The target is an arthropod sorbitol dehydrogenase.

Target sequence: MAEDNITAVLYKAQDMRLEQRPIPSPGTGEVLIRIRSVGICGSDVHYWWKGRTGRFVVEAPIVLGHESSGEIVQCGPGVKHLKPGDRVAIEPGVPCRTCEHCKIGRYNICTDVQFCATPPVDGTLTRYYIHPADFCFK

Starting binder sequence: GNDDFSRFFLLFRAKFRPRSDDDARKLVRELREFAREFFSPDVEVEFREDDGSVTIFVNIDSLSKEEVDELFKLIRKIAEKPDYDFFIN

Co-folded model of the target and the binder:
């Protein structure tokens, strides 16, 4: 069946293409989100223009966008406080959960944060996006 | 409310804060002129002035590749002007 997961993919500087991607499935502790809105900031525009921001270089196709909201459509195993139909804002910075700071609950100073739309991590300018449930907020 | 954005299903937002209300109204007029010149009539776009901010709303999946290019060029040009701050919502 035709999948409607329209995705804006930046292939290289100034080469953004709209294409269909498979709809992903959420794993343990994850949710599948139907994205409704994506805010675009200066870093997204700079990636589009120059293919890099600081030390982060677009070396492979990447999806931009990191300020987004949407609706939960599926929960993976272990998700307890969110359910399909919930509207959420997405926190784009996900701590590693394994460094010494994370182990004692100080996620805000994690040194190994994964951040949406920072190479090589895909962002949210797509119809469906997978994110850890703990970083989606009602 | 009925959904002023219910017909959008991948909404691109870019938000600017001009330094004055006059600059905000000027920016909205410039954006509307851009859309008339560079976007086809089919493109779902809205320019909204609210609380001293100007926001571009575009249903990005309605754009051709050329229109996406022109949109990003425009946003970059506006973001470089000293008259406006470019904000993340």

All structures and changes in binding described here are computed predictions, and none has been checked by experiment.

The first mutant changes binder phenylalanine 12 to methionine. Phe12 lies in the first strand and rests against target Ile40. Predicted affinity is higher than for the starting design, so this mutant becomes the running best. Met12 keeps the Ile40 contact and also reaches target Leu125, suggesting that a flexible nonpolar chain fits between the two better than a rigid ring.

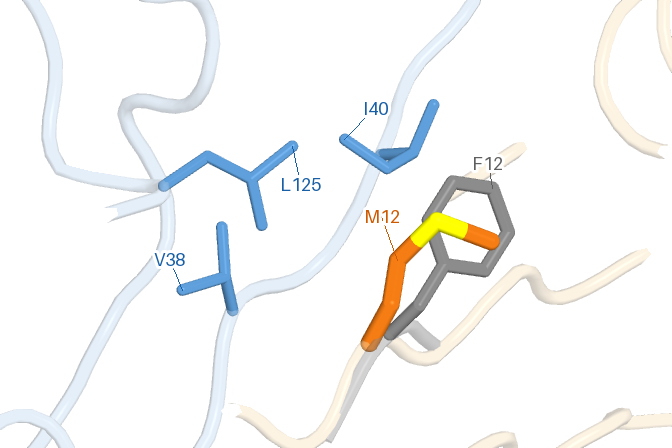
Phenylalanine 12 to methionine, with the old side chain in gray, the new one in orange, and target Val38, Ile40 and Leu125 in blue. Here and below, any dashes link polar atoms that lie close in one sampled model; the text counts only contacts that most of the models share.

Next, phenylalanine 9 to alanine removes a ring that lies against target Arg34 and Arg127 from a binder loop. The mutant has higher predicted affinity and is carried forward. Ala9 only grazes those arginines and target Ile35, while binder Lys65 loses its packing against target Arg17. These reduced contacts do not explain the gain.

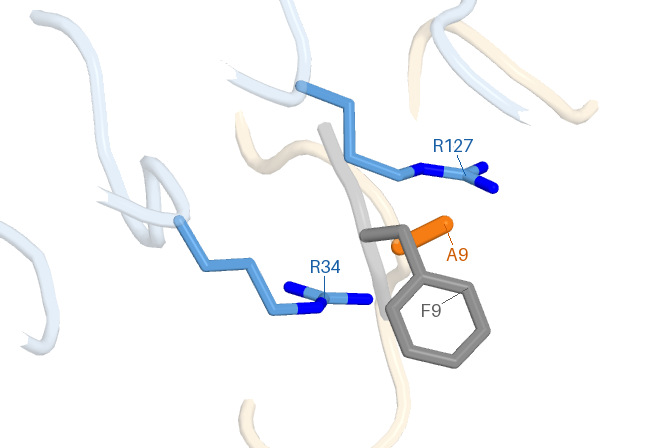
Phenylalanine 9 to alanine, beside target Arg34 and Arg127.

In the binder's second helix, isoleucine 75 to aspartate replaces a side chain that touches target Val45. Predicted affinity is far lower, and Ile75 stays. No reliable bound arrangement emerges for this mutant. A likely cause is the cost of stripping water from a carboxylate next to a nonpolar valine.

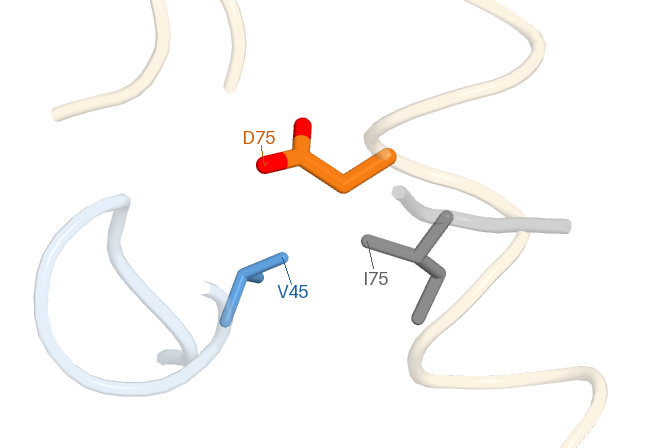
Isoleucine 75 to aspartate, near target Val45.

Aspartate 69 to asparagine, in the same helix, alters a residue that only brushes target Gln14 and Trp48. The result is higher predicted affinity and a new running best. Asn69 lies against target Met16 and hydrogen bonds to its backbone and to Trp48. Unlike a carboxylate, an amide can donate as well as accept hydrogen bonds, which probably suits these partners. Elsewhere, binder Lys65 forms a salt bridge with target Asp15 and settles against the like-charged Arg17, while binder Ile60 leaves target Leu125.

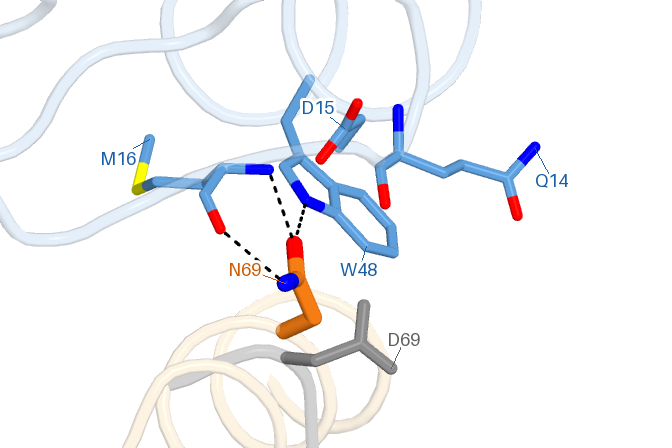
Aspartate 69 to asparagine, with target Gln14, Asp15, Met16 and Trp48.

Binder Ile88, in a loop near the chain's end, contacts target Gly39, Ile40, Cys41 and Glu67. Mutating isoleucine 88 to proline leaves predicted affinity about the same, and the running best stands. Pro88 retains only the Cys41 contact, and binder Ala9 loses a backbone hydrogen bond to target Arg34. The lost interactions appear to contribute little on balance.

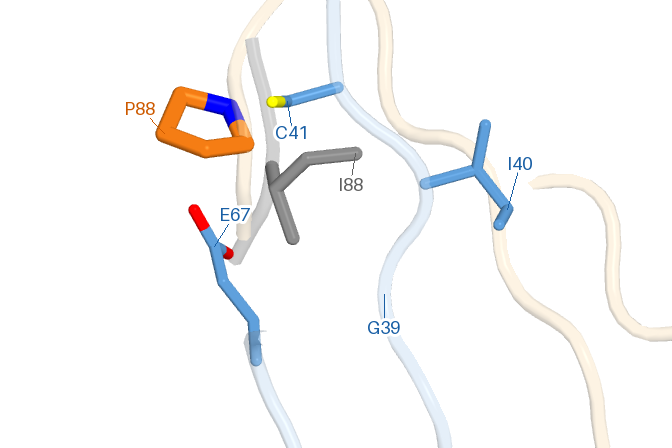
Isoleucine 88 to proline, with target Gly39, Ile40, Cys41 and Glu67.

A double mutant combines leucine 10 to tryptophan with asparagine 69 to leucine. The binder's loop residue Leu10 nestles against target Ile35, Leu125 and Thr126, while Asn69 hydrogen bonds to target Met16 and Trp48. Together the mutations give far lower predicted affinity, and neither is kept. The binder can no longer be placed with confidence. Tryptophan may be too bulky, and a leucine side chain cannot form the amide's hydrogen bonds, but the two effects cannot be separated.

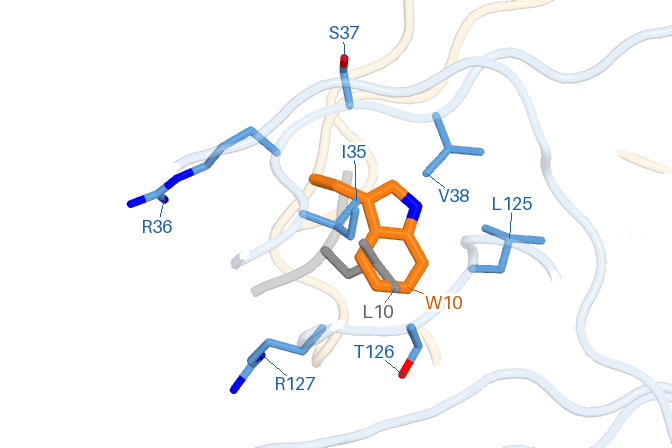
Leucine 10 to tryptophan, among target residues including Ile35, Leu125 and Thr126.

Serine 6 to asparagine changes a binder loop residue that makes a backbone hydrogen bond to target Arg36. Predicted affinity is essentially unchanged, so Ser6 remains. Asn6 makes the same bond, which plausibly depends little on the side chain. Nearby contacts shift in both directions: binder Phe8 engages target Arg34 and Arg127, for example, while binder Leu10 loses target Leu125.

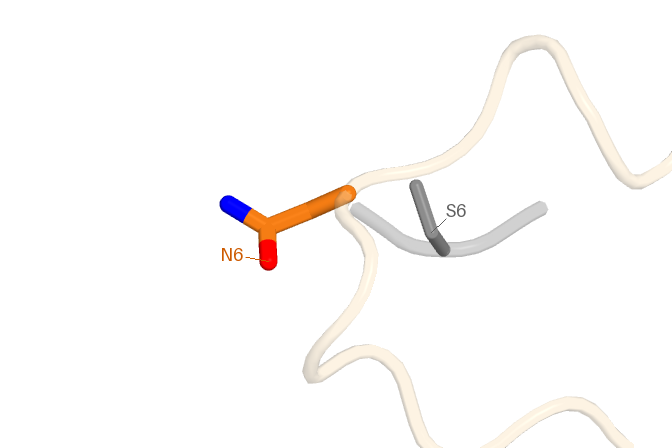
Serine 6 to asparagine, with the old binder superimposed on the new pose and no target residue near enough to draw.

From the second helix, binder Phe72 presses against target Met16, Ile40 and Trp48. With phenylalanine 72 to histidine, predicted affinity is far lower, and the mutation is dropped. There is no dependable model of the complex from which to read new contacts. The smaller, more polar ring is probably a poor match for this hydrophobic patch.

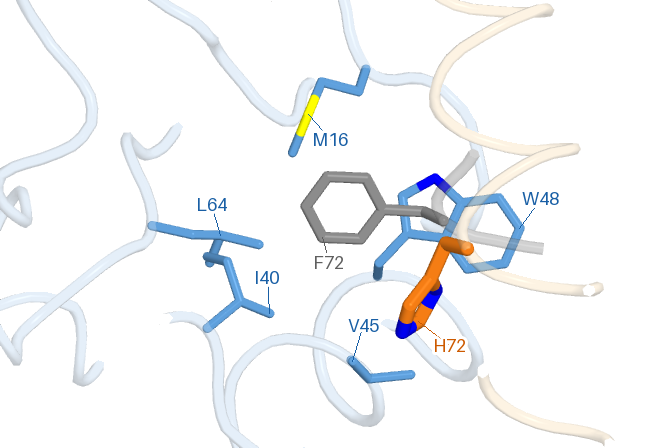
Phenylalanine 72 to histidine, overlaid on the earlier design's pose, with target Met16, Ile40, Val45, Trp48 and Leu64.

One helical turn along, arginine 76 to serine shortens a binder side chain that lies across target Val45 and Trp49. Predicted affinity hardly moves, and the running best keeps Arg76. Ser76 makes only glancing contact with target Val45, Trp48 and Trp49, so the arginine's packing seems to bring little net benefit.

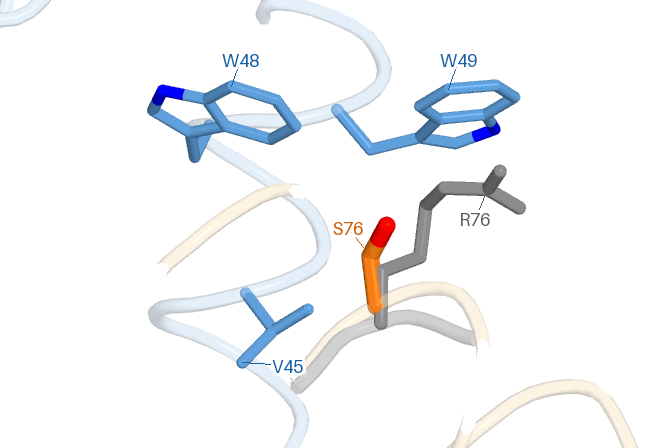
Arginine 76 to serine, near target Val45, Trp48 and Trp49.

Asparagine 69 to glutamine lengthens the binder amide that hydrogen bonds to target Met16 and Trp48. This mutant has lower predicted affinity, so Asn69 is retained. Gln69 keeps both bonds, adds another to the backbone of target Gln14 and leans on target Asp15, but binder Lys65 loses its salt bridge to Asp15. That loss, or the cost of ordering a longer side chain, may outweigh the added contacts.

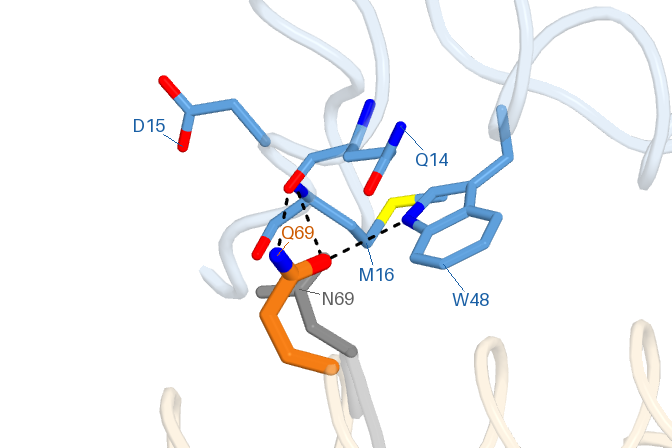
Asparagine 69 to glutamine, with target Gln14, Asp15, Met16 and Trp48.

The next mutant pairs leucine 11 to isoleucine with phenylalanine 72 to leucine. Binder Leu11, in the first strand, bonds backbone to backbone with target Arg36 and Val38 and touches Ser37; Phe72 covers target Met16, Ile40 and Trp48. Predicted affinity is similar to that of the running best, which stays in place. Ile11 preserves the strand contacts, and Leu72 holds Met16 and Trp48 without reaching Ile40. Set beside the histidine result, this suggests that nonpolar character matters more than a ring at position 72, although leucine is not tested alone.

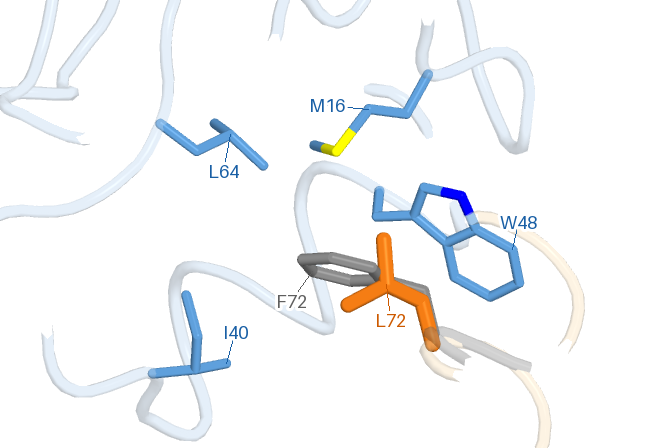
Phenylalanine 72 to leucine, with target Met16, Ile40, Trp48 and Leu64.

Leucine 11 to phenylalanine comes with phenylalanine 86 to leucine. Binder Leu11 runs alongside target Arg36 to Val38, and Phe86, in the binder's fourth strand, meets target Cys41, Gly42 and Val45. There is no appreciable change in predicted affinity, and neither mutation is adopted. Phe11 loses the contact with target Ser37 but keeps the backbone bonds, while Leu86 touches only Cys41. The strand pairing probably matters more than the side chain at position 11.

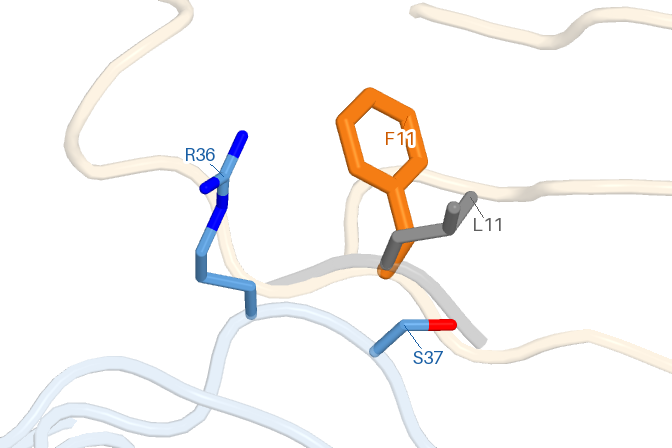
Leucine 11 to phenylalanine, beside target Arg36 and Ser37.

Glutamate 80 to valine removes a charge from the binder's second helix, where Glu80 just skims target Trp49. Predicted affinity stays level, and the mutant is set aside. Val80 has no persistent contact with the target, so this position likely lies too far toward the rim to matter much.

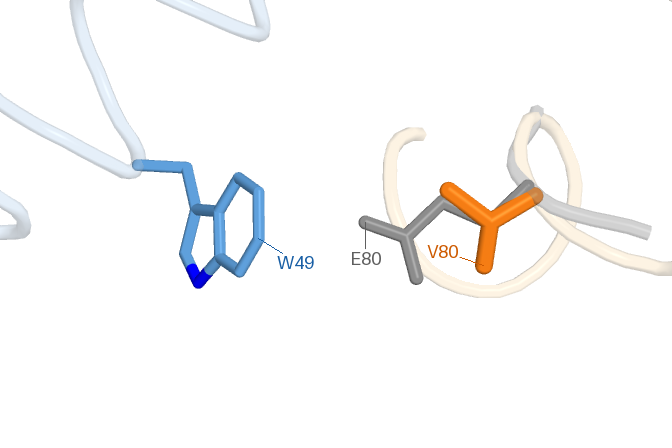
Glutamate 80 to valine, near target Trp49.

Leucine 10 to lysine puts a positive charge where the binder contacts target Ile35, Leu125 and Thr126. The outcome is far lower predicted affinity, and Leu10 stays. Of those partners, Lys10 keeps only Thr126. Lost hydrophobic packing is the probable cause, perhaps compounded by the positive charge of nearby target Arg127.

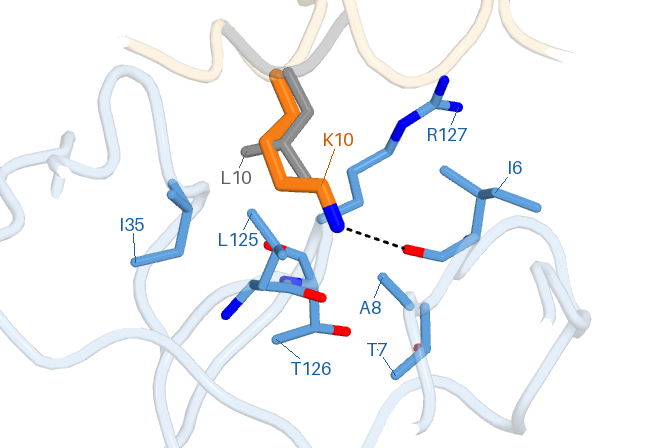
Leucine 10 to lysine, among target residues including Ile6, Ile35, Leu125, Thr126 and Arg127.

Two mutations in the second helix follow, lysine 65 to serine and arginine 76 to histidine. Binder Lys65 forms a salt bridge with target Asp15 but also lies against the positive Arg17, while binder Arg76 rests on target Val45 and Trp49. Predicted affinity is higher, and both mutations enter the running best. Ser65 hydrogen bonds to the backbone of target Leu18, and His76 maintains the Val45 and Trp49 contacts; binder Leu10 slips off target Leu125. Trading charge repulsion for a hydrogen bond may explain the gain, but neither mutation is tested by itself.

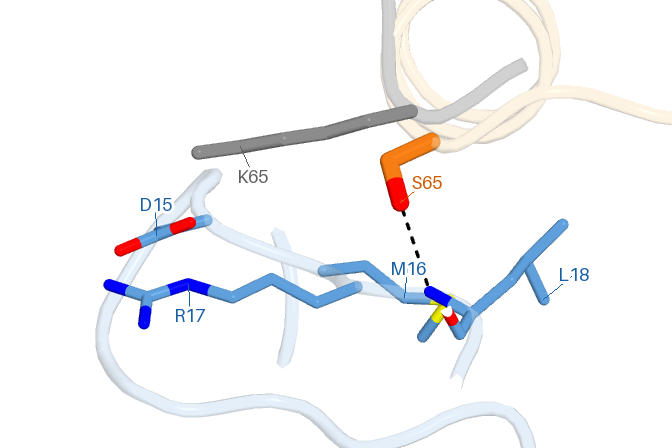
Lysine 65 to serine, with target Asp15, Met16, Arg17 and Leu18.

Binder Leu10 now touches target Ile35 and Thr126. Changing leucine 10 to glutamate gives lower predicted affinity, so the leucine is kept. Glu10 gives up both contacts to lie against target Arg127 and form a salt bridge with it. That pairing may be why the penalty is milder than with lysine, yet it apparently cannot replace the nonpolar packing.

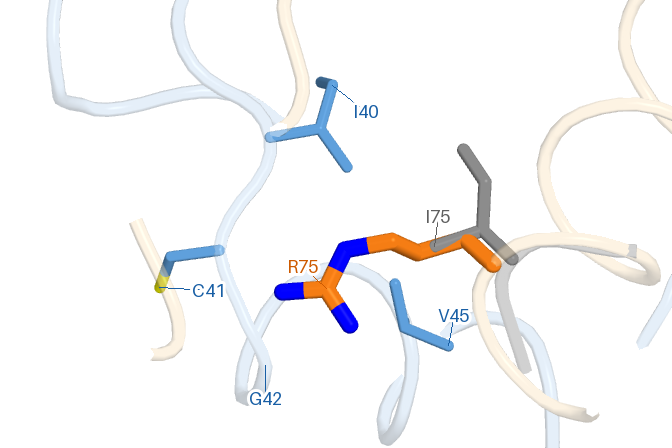
Leucine 10 to glutamate, among target residues including Ile35, Leu125, Thr126 and Arg127.

Isoleucine 75 to arginine introduces a long, positive side chain where the binder's helix meets target Val45. Predicted affinity is far lower than for the running best, which keeps Ile75. Arg75 still touches Val45, so the contacts alone do not account for the size of the drop. Since aspartate is also strongly disfavored, the site probably resists burying a charge of either sign.

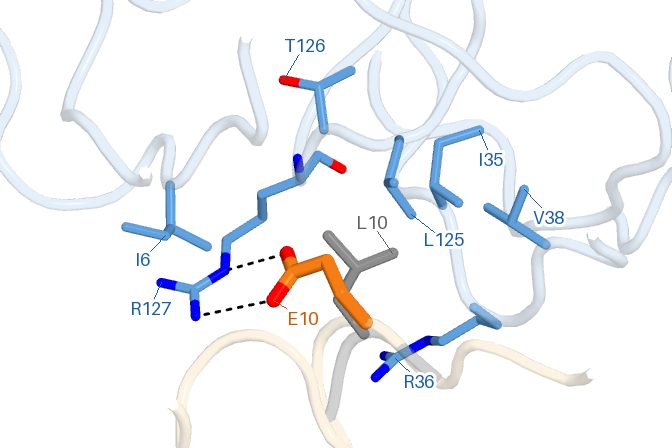
Isoleucine 75 to arginine, with target Ile40, Cys41, Gly42 and Val45.

Another mutant joins phenylalanine 8 to serine with phenylalanine 72 to tryptophan. The binder's loop residue Phe8 lies on target Arg34 and makes a backbone hydrogen bond to Arg127, while Phe72 sits against target Met16, Ile40 and Trp48. Predicted affinity is about the same, and the pair is not carried forward. Ser8 keeps the hydrogen bond but loses the packing, whereas Trp72 adds target Asp44, Val45 and Leu64 to the existing contacts. A gain at one site may offset a loss at the other, or both may be neutral.

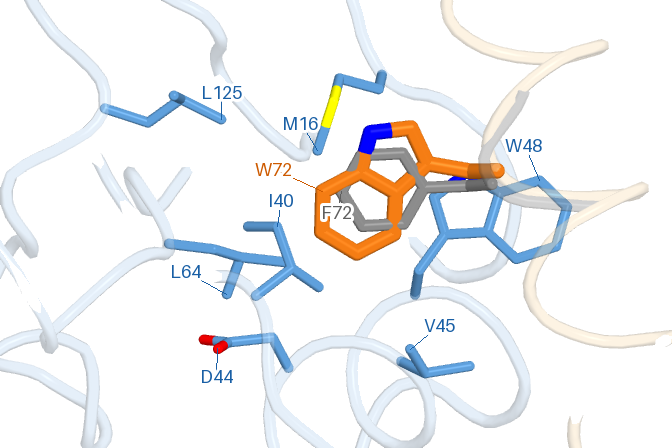
Phenylalanine 72 to tryptophan, with target Met16, Ile40, Asp44, Val45, Trp48, Leu64 and Leu125.

The best design overall carries phenylalanine 9 to alanine, phenylalanine 12 to methionine, lysine 65 to serine, aspartate 69 to asparagine and arginine 76 to histidine. Its predicted affinity is far higher than that of the starting design, and its interface is modelled with confidence.

Final binder sequence: GNDDFSRFALLMRAKFRPRSDDDARKLVRELREFAREFFSPDVEVEFREDDGSVTIFVNIDSLSSEEVNELFKLIHKIAEKPDYDFFIN

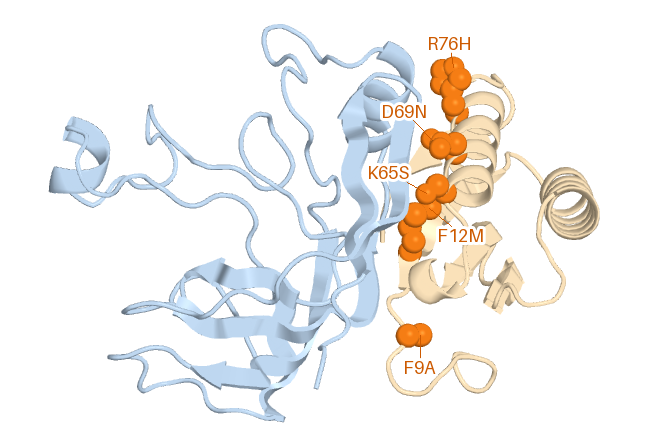
The final complex, with the target in pale blue, the binder in pale orange and the side chains that differ from the start as orange spheres.

Against this target, the predictions favor a binder that pairs a strand with the target's backbone and lays a helix over the adjoining hydrophobic surface. Binder positions 11 and 13 supply backbone hydrogen bonds to target Arg36, Val38 and Ile40, and position 11 accepts several nonpolar side chains. Around them, the preferred residues are methionine at 12, leucine at 10 and a small alanine at 9.

On the helix, the predictions favor a sizeable hydrophobic residue at 72, facing target Met16 and Trp48, and isoleucine at 75, facing target Val45. Position 69 does best with the short, neutral amide of asparagine, and serine at 65 and histidine at 76 are favored as a pair. Binder positions 6, 80, 86 and 88 tolerate the substitutions tried. The changes to avoid are a charge at 10 or 75, a polar histidine at 72 and a longer amide at 69, all of which give lower predicted affinity.